# Mutating a minibinder against a bacterial DUF1330 protein

The target was a bacterial DUF1330 domain-containing protein.

Target sequence: MQKTVDPSGHDFKRLAAEVPQDVPIVMLNLLKFRAVAAYPPEPGRAEVSGRAAYATYSREVAPILQRRGGRPIWHAEVRSAFIAPEGEDWDEVLLVSYPSVQAFLAMVTSAEYQAVTIHRRAALENARLIATLPDQPKG

Starting binder sequence: NKDGVFDKNNPQFQKDMIELIDELRRKIRRLKRRLRRNPGSSIAPRIRRKLKFTIALFLILYNFFYLQ

All structures and binding changes described here were predicted by computer, and none was measured in the lab.

## 1. F13I and D16K

Together, F13I and D16K were predicted to impair binding severely. In the starting design, the binder's first helix laid F13 against target S8, G9 and F12, while its D16 formed a salt bridge with target K13 and a hydrogen bond to the backbone of target H10. The mutant could not be placed reliably. Lysine facing lysine may have been repulsive, but losing the aromatic ring could also have mattered.

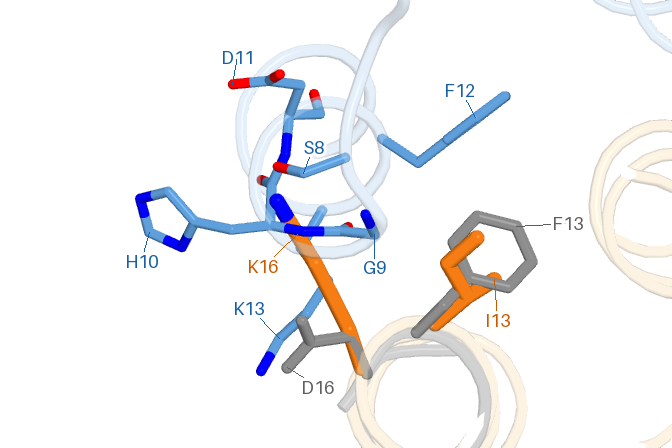
Binder D16K and F13I, overlaid on the earlier pose near target G9, H10, F12 and K13, with old side chains gray, new ones orange and target residues blue. Dashes in these pictures mark polar contacts in a single prediction; the text goes by what most predictions agree on, which may be fewer bonds.

## 2. F13L and D16P

The pair F13L and D16P was expected to reduce affinity sharply, so the starting design stayed. Again, no reliable bound structure emerged. Proline lacks aspartate's charge and tends to disrupt helices, although its effect could not be separated from that of F13L.

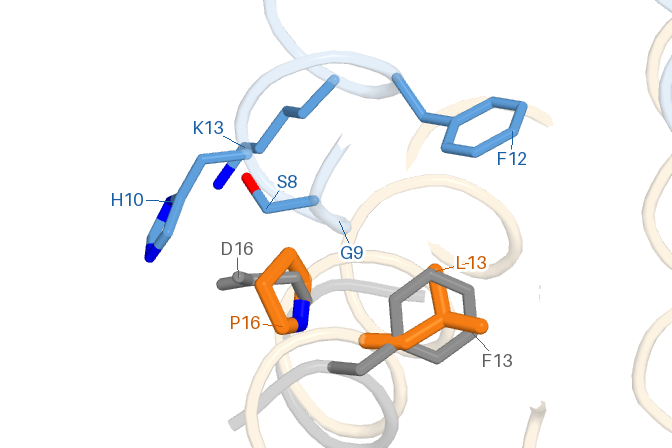
Binder D16P and F13L beside target S8, G9, H10, F12 and K13.

## 3. G4S and F53R

Combining G4S with F53R was predicted to diminish binding, and neither was kept. In the binder's opening loop, G4 had made a backbone hydrogen bond with target G9, which serine lost. On the second helix, F53 had rested against target Q21, D22 and Q102. Arginine formed a salt bridge with D22 but gave up the other two, and binder I60 also lost Q102. The new charge pair apparently could not offset these losses.

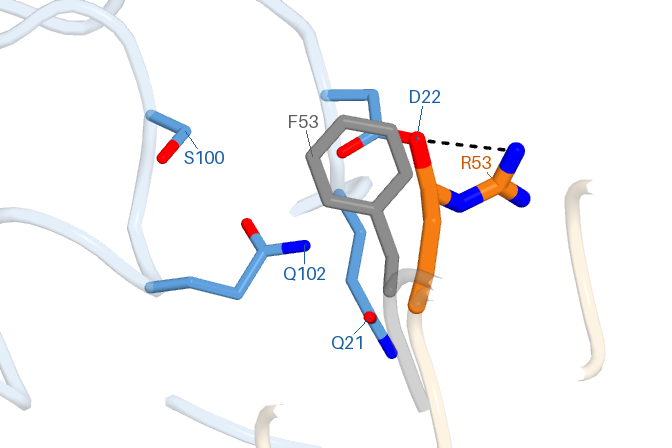
Binder F53R with target Q21, D22, S100 and Q102.

## 4. F6Y and F64I

The mutant carrying F6Y and F64I was predicted to impair binding greatly and was discarded. Binder F6, in the opening loop, had nestled among target P7, F12 and Q114, while F64, on the second helix, had covered target T109. With no dependable structure for the mutant, neither the added hydroxyl nor the missing ring could be singled out.

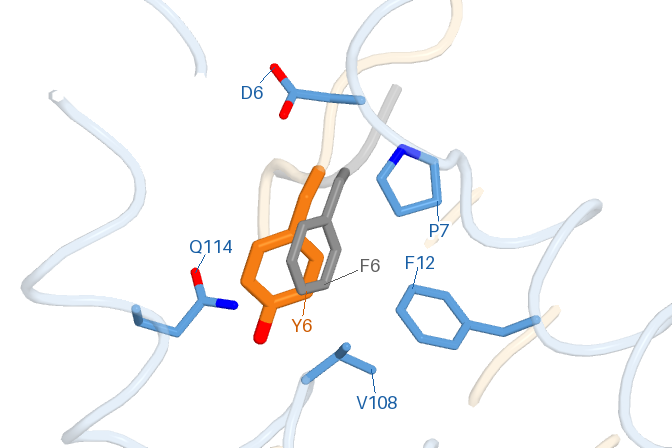
Binder F6Y among target D6, P7, F12, V108 and Q114.

## 5. V5K and F53N

V5K with F53N was predicted to improve binding, and both were carried forward. Binder V5 had only grazed target D6, P7 and S8. The longer lysine lay along all three and hydrogen-bonded to target T4, while binder F6 gained contact with target D6. Binder N53 still met target Q21 and D22 but lacked phenylalanine's contacts with Q102. The closer fit between the loops seemed the likelier source of the gain.

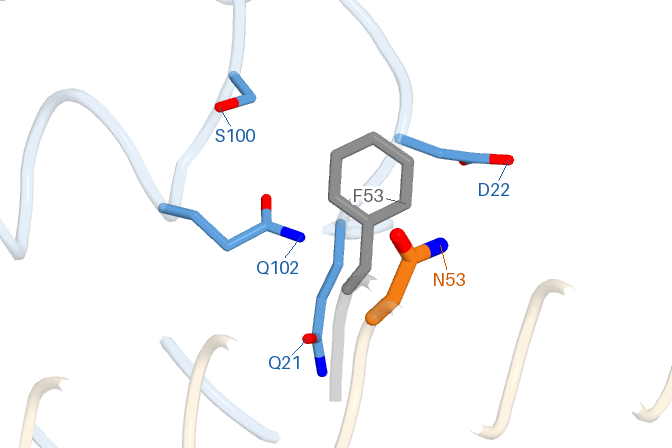
Binder F53N near target Q21, D22, S100 and Q102.

## 6. D16S and L20W

Introducing D16S and L20W was expected to reduce affinity relative to the best design so far. Serine lost the first helix's bonds from position 16 to target H10 and K13, while tryptophan reached the same target residues as leucine had: F12, K13 and A16. Binder M17 lost target F12, and binder E23 replaced E19 as a partner for target K13. The missing aspartate or the bulkier ring may have shifted the helix, and both mutations were dropped.

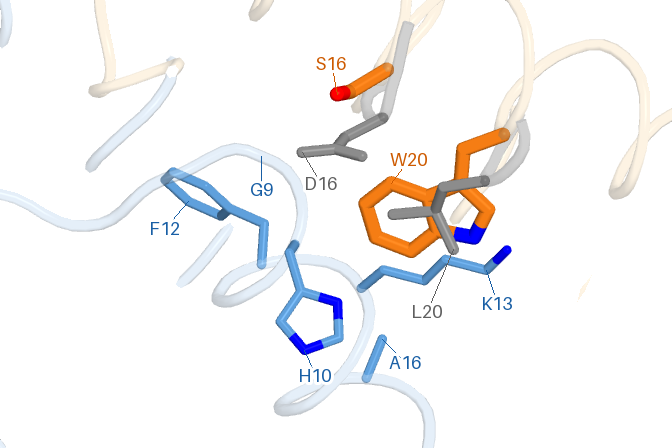
Binder L20W and D16S facing target G9, H10, F12, K13 and A16.

## 7. K50Q and N53L

K50Q and N53L left predicted binding essentially unchanged and were not adopted. On the second helix, K50 had made no lasting contact, and glutamine merely brushed target Q21. Leucine kept contact with target Q21 and D22 and added a backbone hydrogen bond to Q102. Binder T54 also bonded to target Q21, but binder F6 lost target D6, so gains and losses may have cancelled.

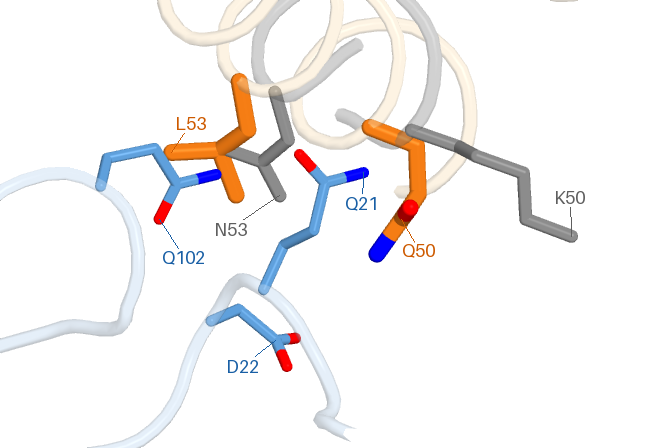
Binder N53L and K50Q beside target Q21, D22 and Q102.

## 8. K2N

On its own, K2N was predicted to boost binding, and it joined the best design so far. This loop lysine had no stable partner, whereas asparagine made glancing contact with target R121. Removing a positive charge near arginine may have eased repulsion, but so faint a contact explained little.

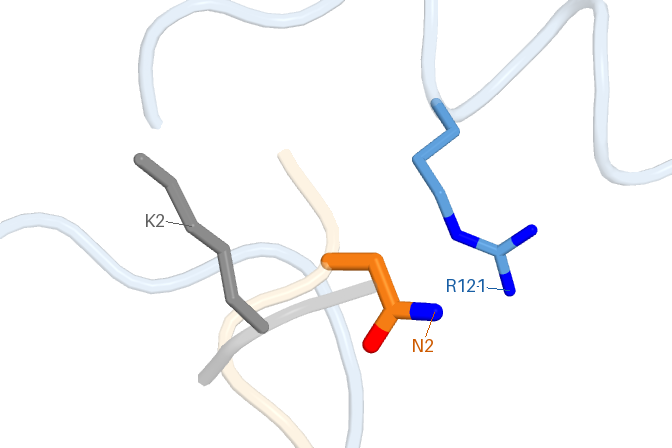
Binder K2N near target R121, with the old binder overlaid on the new pose.

## 9. E19D and I60E

E19D plus I60E was predicted to diminish binding substantially, and the pair was rejected. Binder D19 preserved the salt bridge with target K13. On the second helix, I60 had fitted against target Q102, L105 and A106; glutamate kept only A106 of these, reaching instead to target S110 and forming a salt bridge with R68. Binder L20 also lost target A16. Placing a charge on a largely nonpolar patch was the more plausible cause, though it was not tested alone.

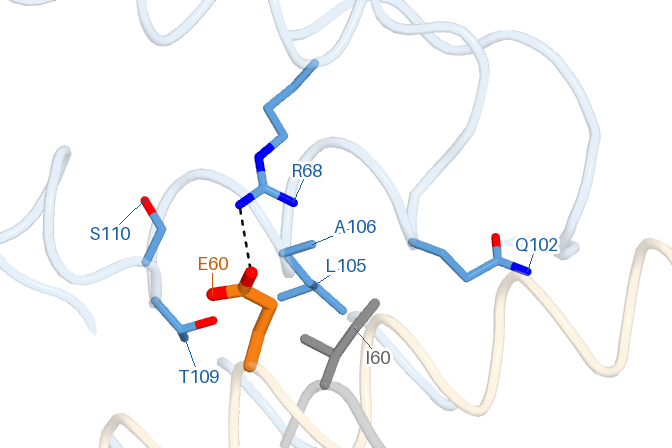
Binder I60E with target R68, Q102, L105, A106 and S110.

## 10. N1S and F6V

N1S and F6V together were expected to reduce affinity greatly and were set aside. Serine lost only faint contacts at the binder's tip. Valine, however, retained just target P7 from a phenylalanine site that included D6, F12 and Q114, and neighbouring binder K5 lost target T4, D6 and P7. This suggested that the ring helped hold the loop in place.

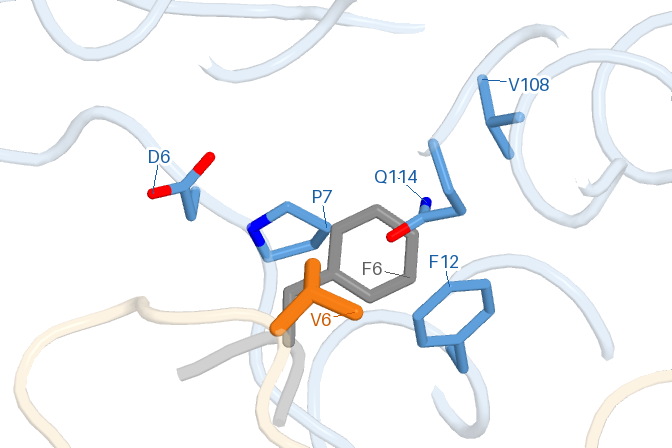
Binder F6V among target D6, P7, F12, V108 and Q114.

## 11. I28V

I28V made no appreciable difference to predicted binding, so isoleucine stayed. Neither side chain at this first-helix position engaged the target steadily, which probably explained why losing a methyl group was tolerated.

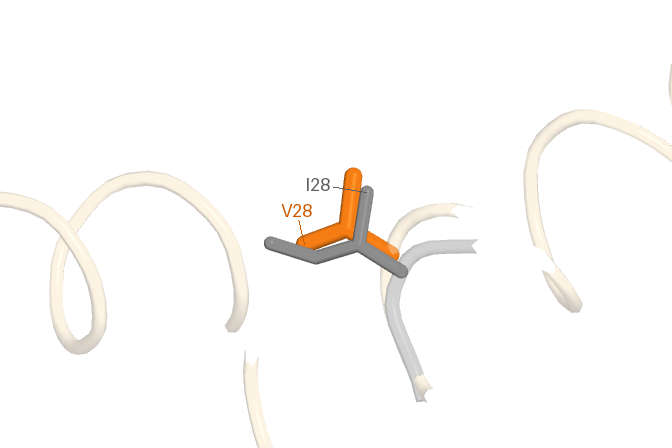
Binder I28V, with no target residue close enough to draw.

## 12. F6T

The single mutation F6T was predicted to impair binding severely and was not retained. Threonine kept the contact and backbone hydrogen bond with target P7 but lost D6, F12 and Q114, while binder K5 lost its bond to target T4. This isolated the importance of binder position 6, where the backbone bond apparently could not substitute for a large nonpolar side chain.

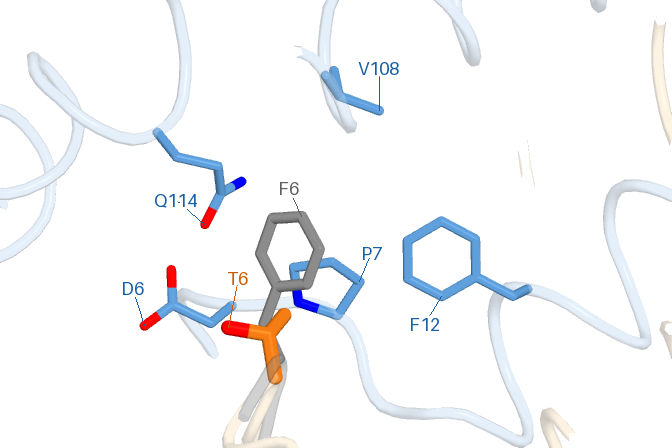
Binder F6T beside target D6, P7, F12, V108 and Q114.

## 13. K5T

K5T was expected to reduce affinity, so lysine remained. Threonine only skimmed target P7 and S8, losing the contact with D6 and the hydrogen bond to T4. Lysine's reach seemed to matter, consistent with the sparse contacts of the similarly short valine in the starting design.

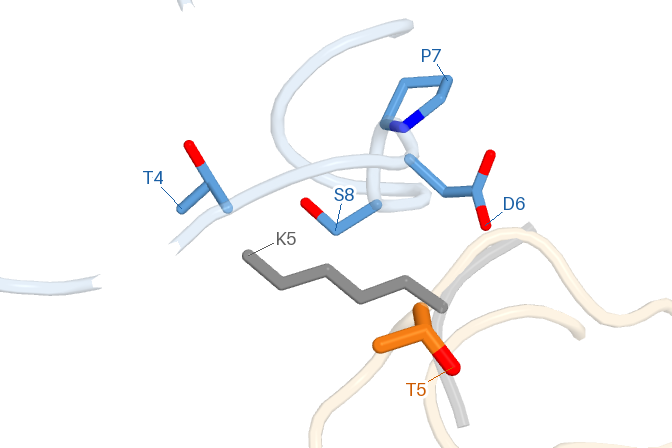
Binder K5T along target T4, D6, P7 and S8.

## 14. F6K

F6K was predicted to diminish binding drastically and was discarded. Lysine held none of phenylalanine's contacts, and binder K5 again came away from target T4, D6 and P7. A flexible, charged chain appeared poorly suited to the nonpolar surface of target P7 and F12.

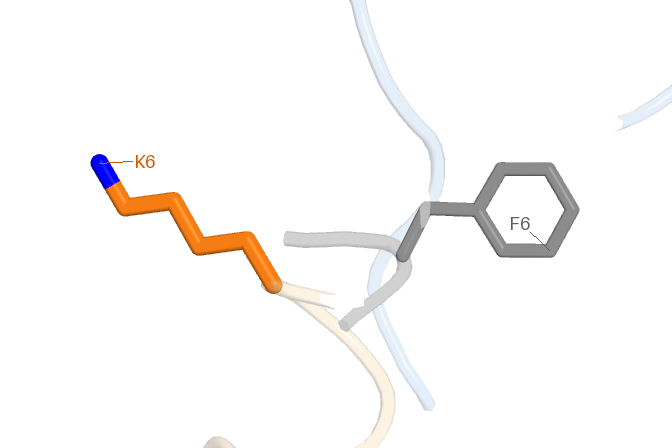
Binder F6K, with the old binder overlaid on the new pose and no target residue close enough to draw.

## 15. F6Y and L61V

Pairing F6Y with L61V was predicted to impair binding, and neither was kept. Tyrosine still met target P7, F12 and Q114 but lost D6 and the backbone bond to P7. On the second helix, valine lost leucine's light contacts with target F12 and T109. The setback was milder than in mutant 4, hinting that F64I had contributed there, although the background sequence also differed.

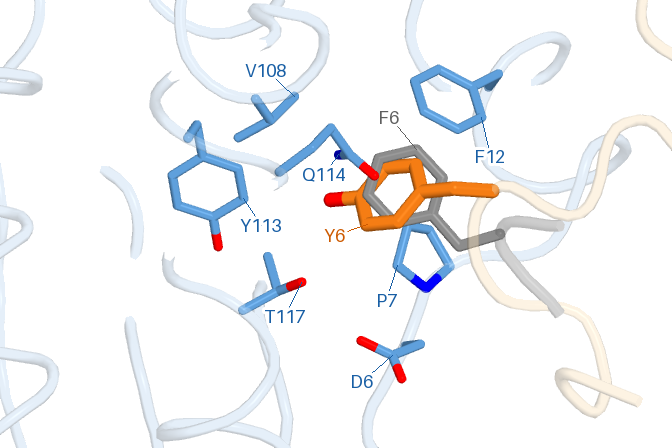
Binder F6Y with target P7, F12, Y113, Q114 and T117.

## 16. N1E and A56E

N1E and A56E were expected to enhance affinity, and both were adopted. Binder N1 had lightly touched target V5, D6 and R121, whereas E1 had no consistent partner. On the second helix, A56 had made no steady contact, but the longer glutamate lay against target Q102. That added contact offered the simplest explanation.

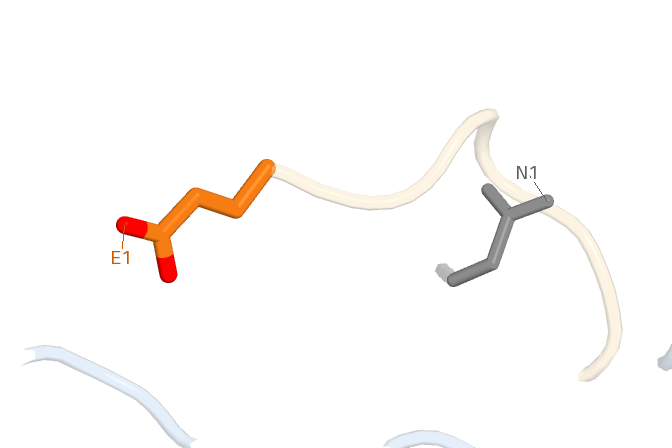
Binder N1E, with the old binder overlaid on the new pose and no target residue near enough to show.

## 17. E1S

With E1S, predicted binding stayed about the same, so E1 remained. Neither residue held on to the target. A negative charge at the binder's tip therefore seemed unnecessary, pointing toward A56E for the previous gain without excluding a benefit from removing N1.

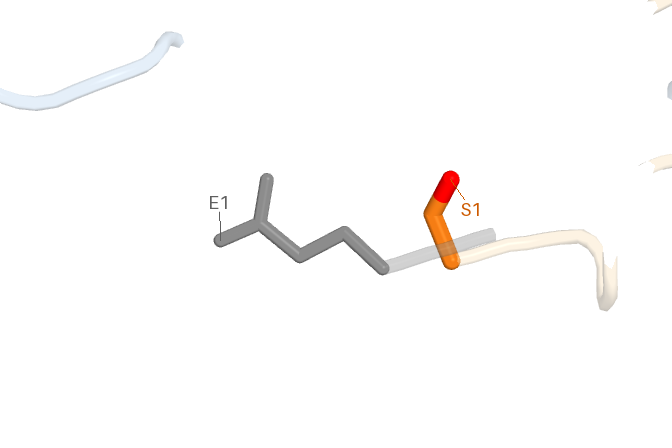
Binder E1S, with the old binder overlaid on the new pose and no target residue within drawing range.

## The best design and what the target favors

Mutant 16 was the best overall. Carrying N1E, K2N, V5K, F53N and A56E, it was predicted to improve binding greatly over the starting design, with a confidently modelled interface.

Final binder sequence: ENDGKFDKNNPQFQKDMIELIDELRRKIRRLKRRLRRNPGSSIAPRIRRKLKNTIELFLILYNFFYLQ

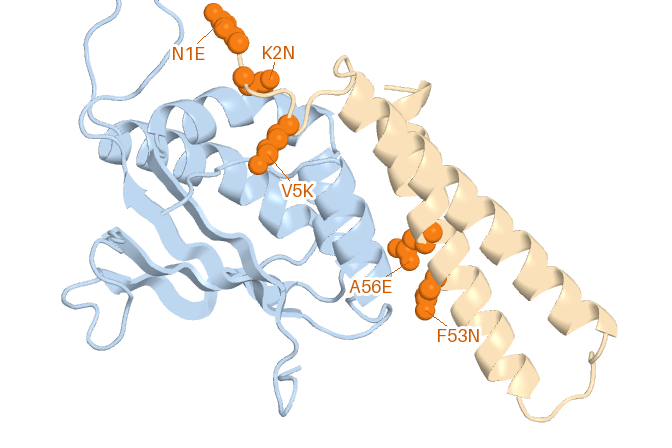
The whole final complex, with the target pale blue, the binder pale orange and side chains that differ from the start as orange spheres.

In the binder's opening loop, the predictions favored phenylalanine at position 6, seated among target D6, P7, F12, V108 and Q114. They also preferred a long lysine at 5, reaching target T4, and asparagine over lysine at 2. Single mutations supported all three choices.

Evidence for the helical contacts came from paired mutations and modelled structures, and was less certain. On the first helix, the favored design set nonpolar F13, M17 and L20 around target F12, with acidic D16 and E19 pairing with target K13. On the second, nonpolar I60 covered target L105 and A106, F64 covered target T109, and E56 reached target Q102. Binder position 53 appeared to accept asparagine or leucine.

The predictions argued most clearly against small or charged replacements for binder F6. More tentatively, they disfavored removing the acid at binder position 16 or adding one at 60, and new salt bridges did not rescue mutants that gave up existing nonpolar contacts.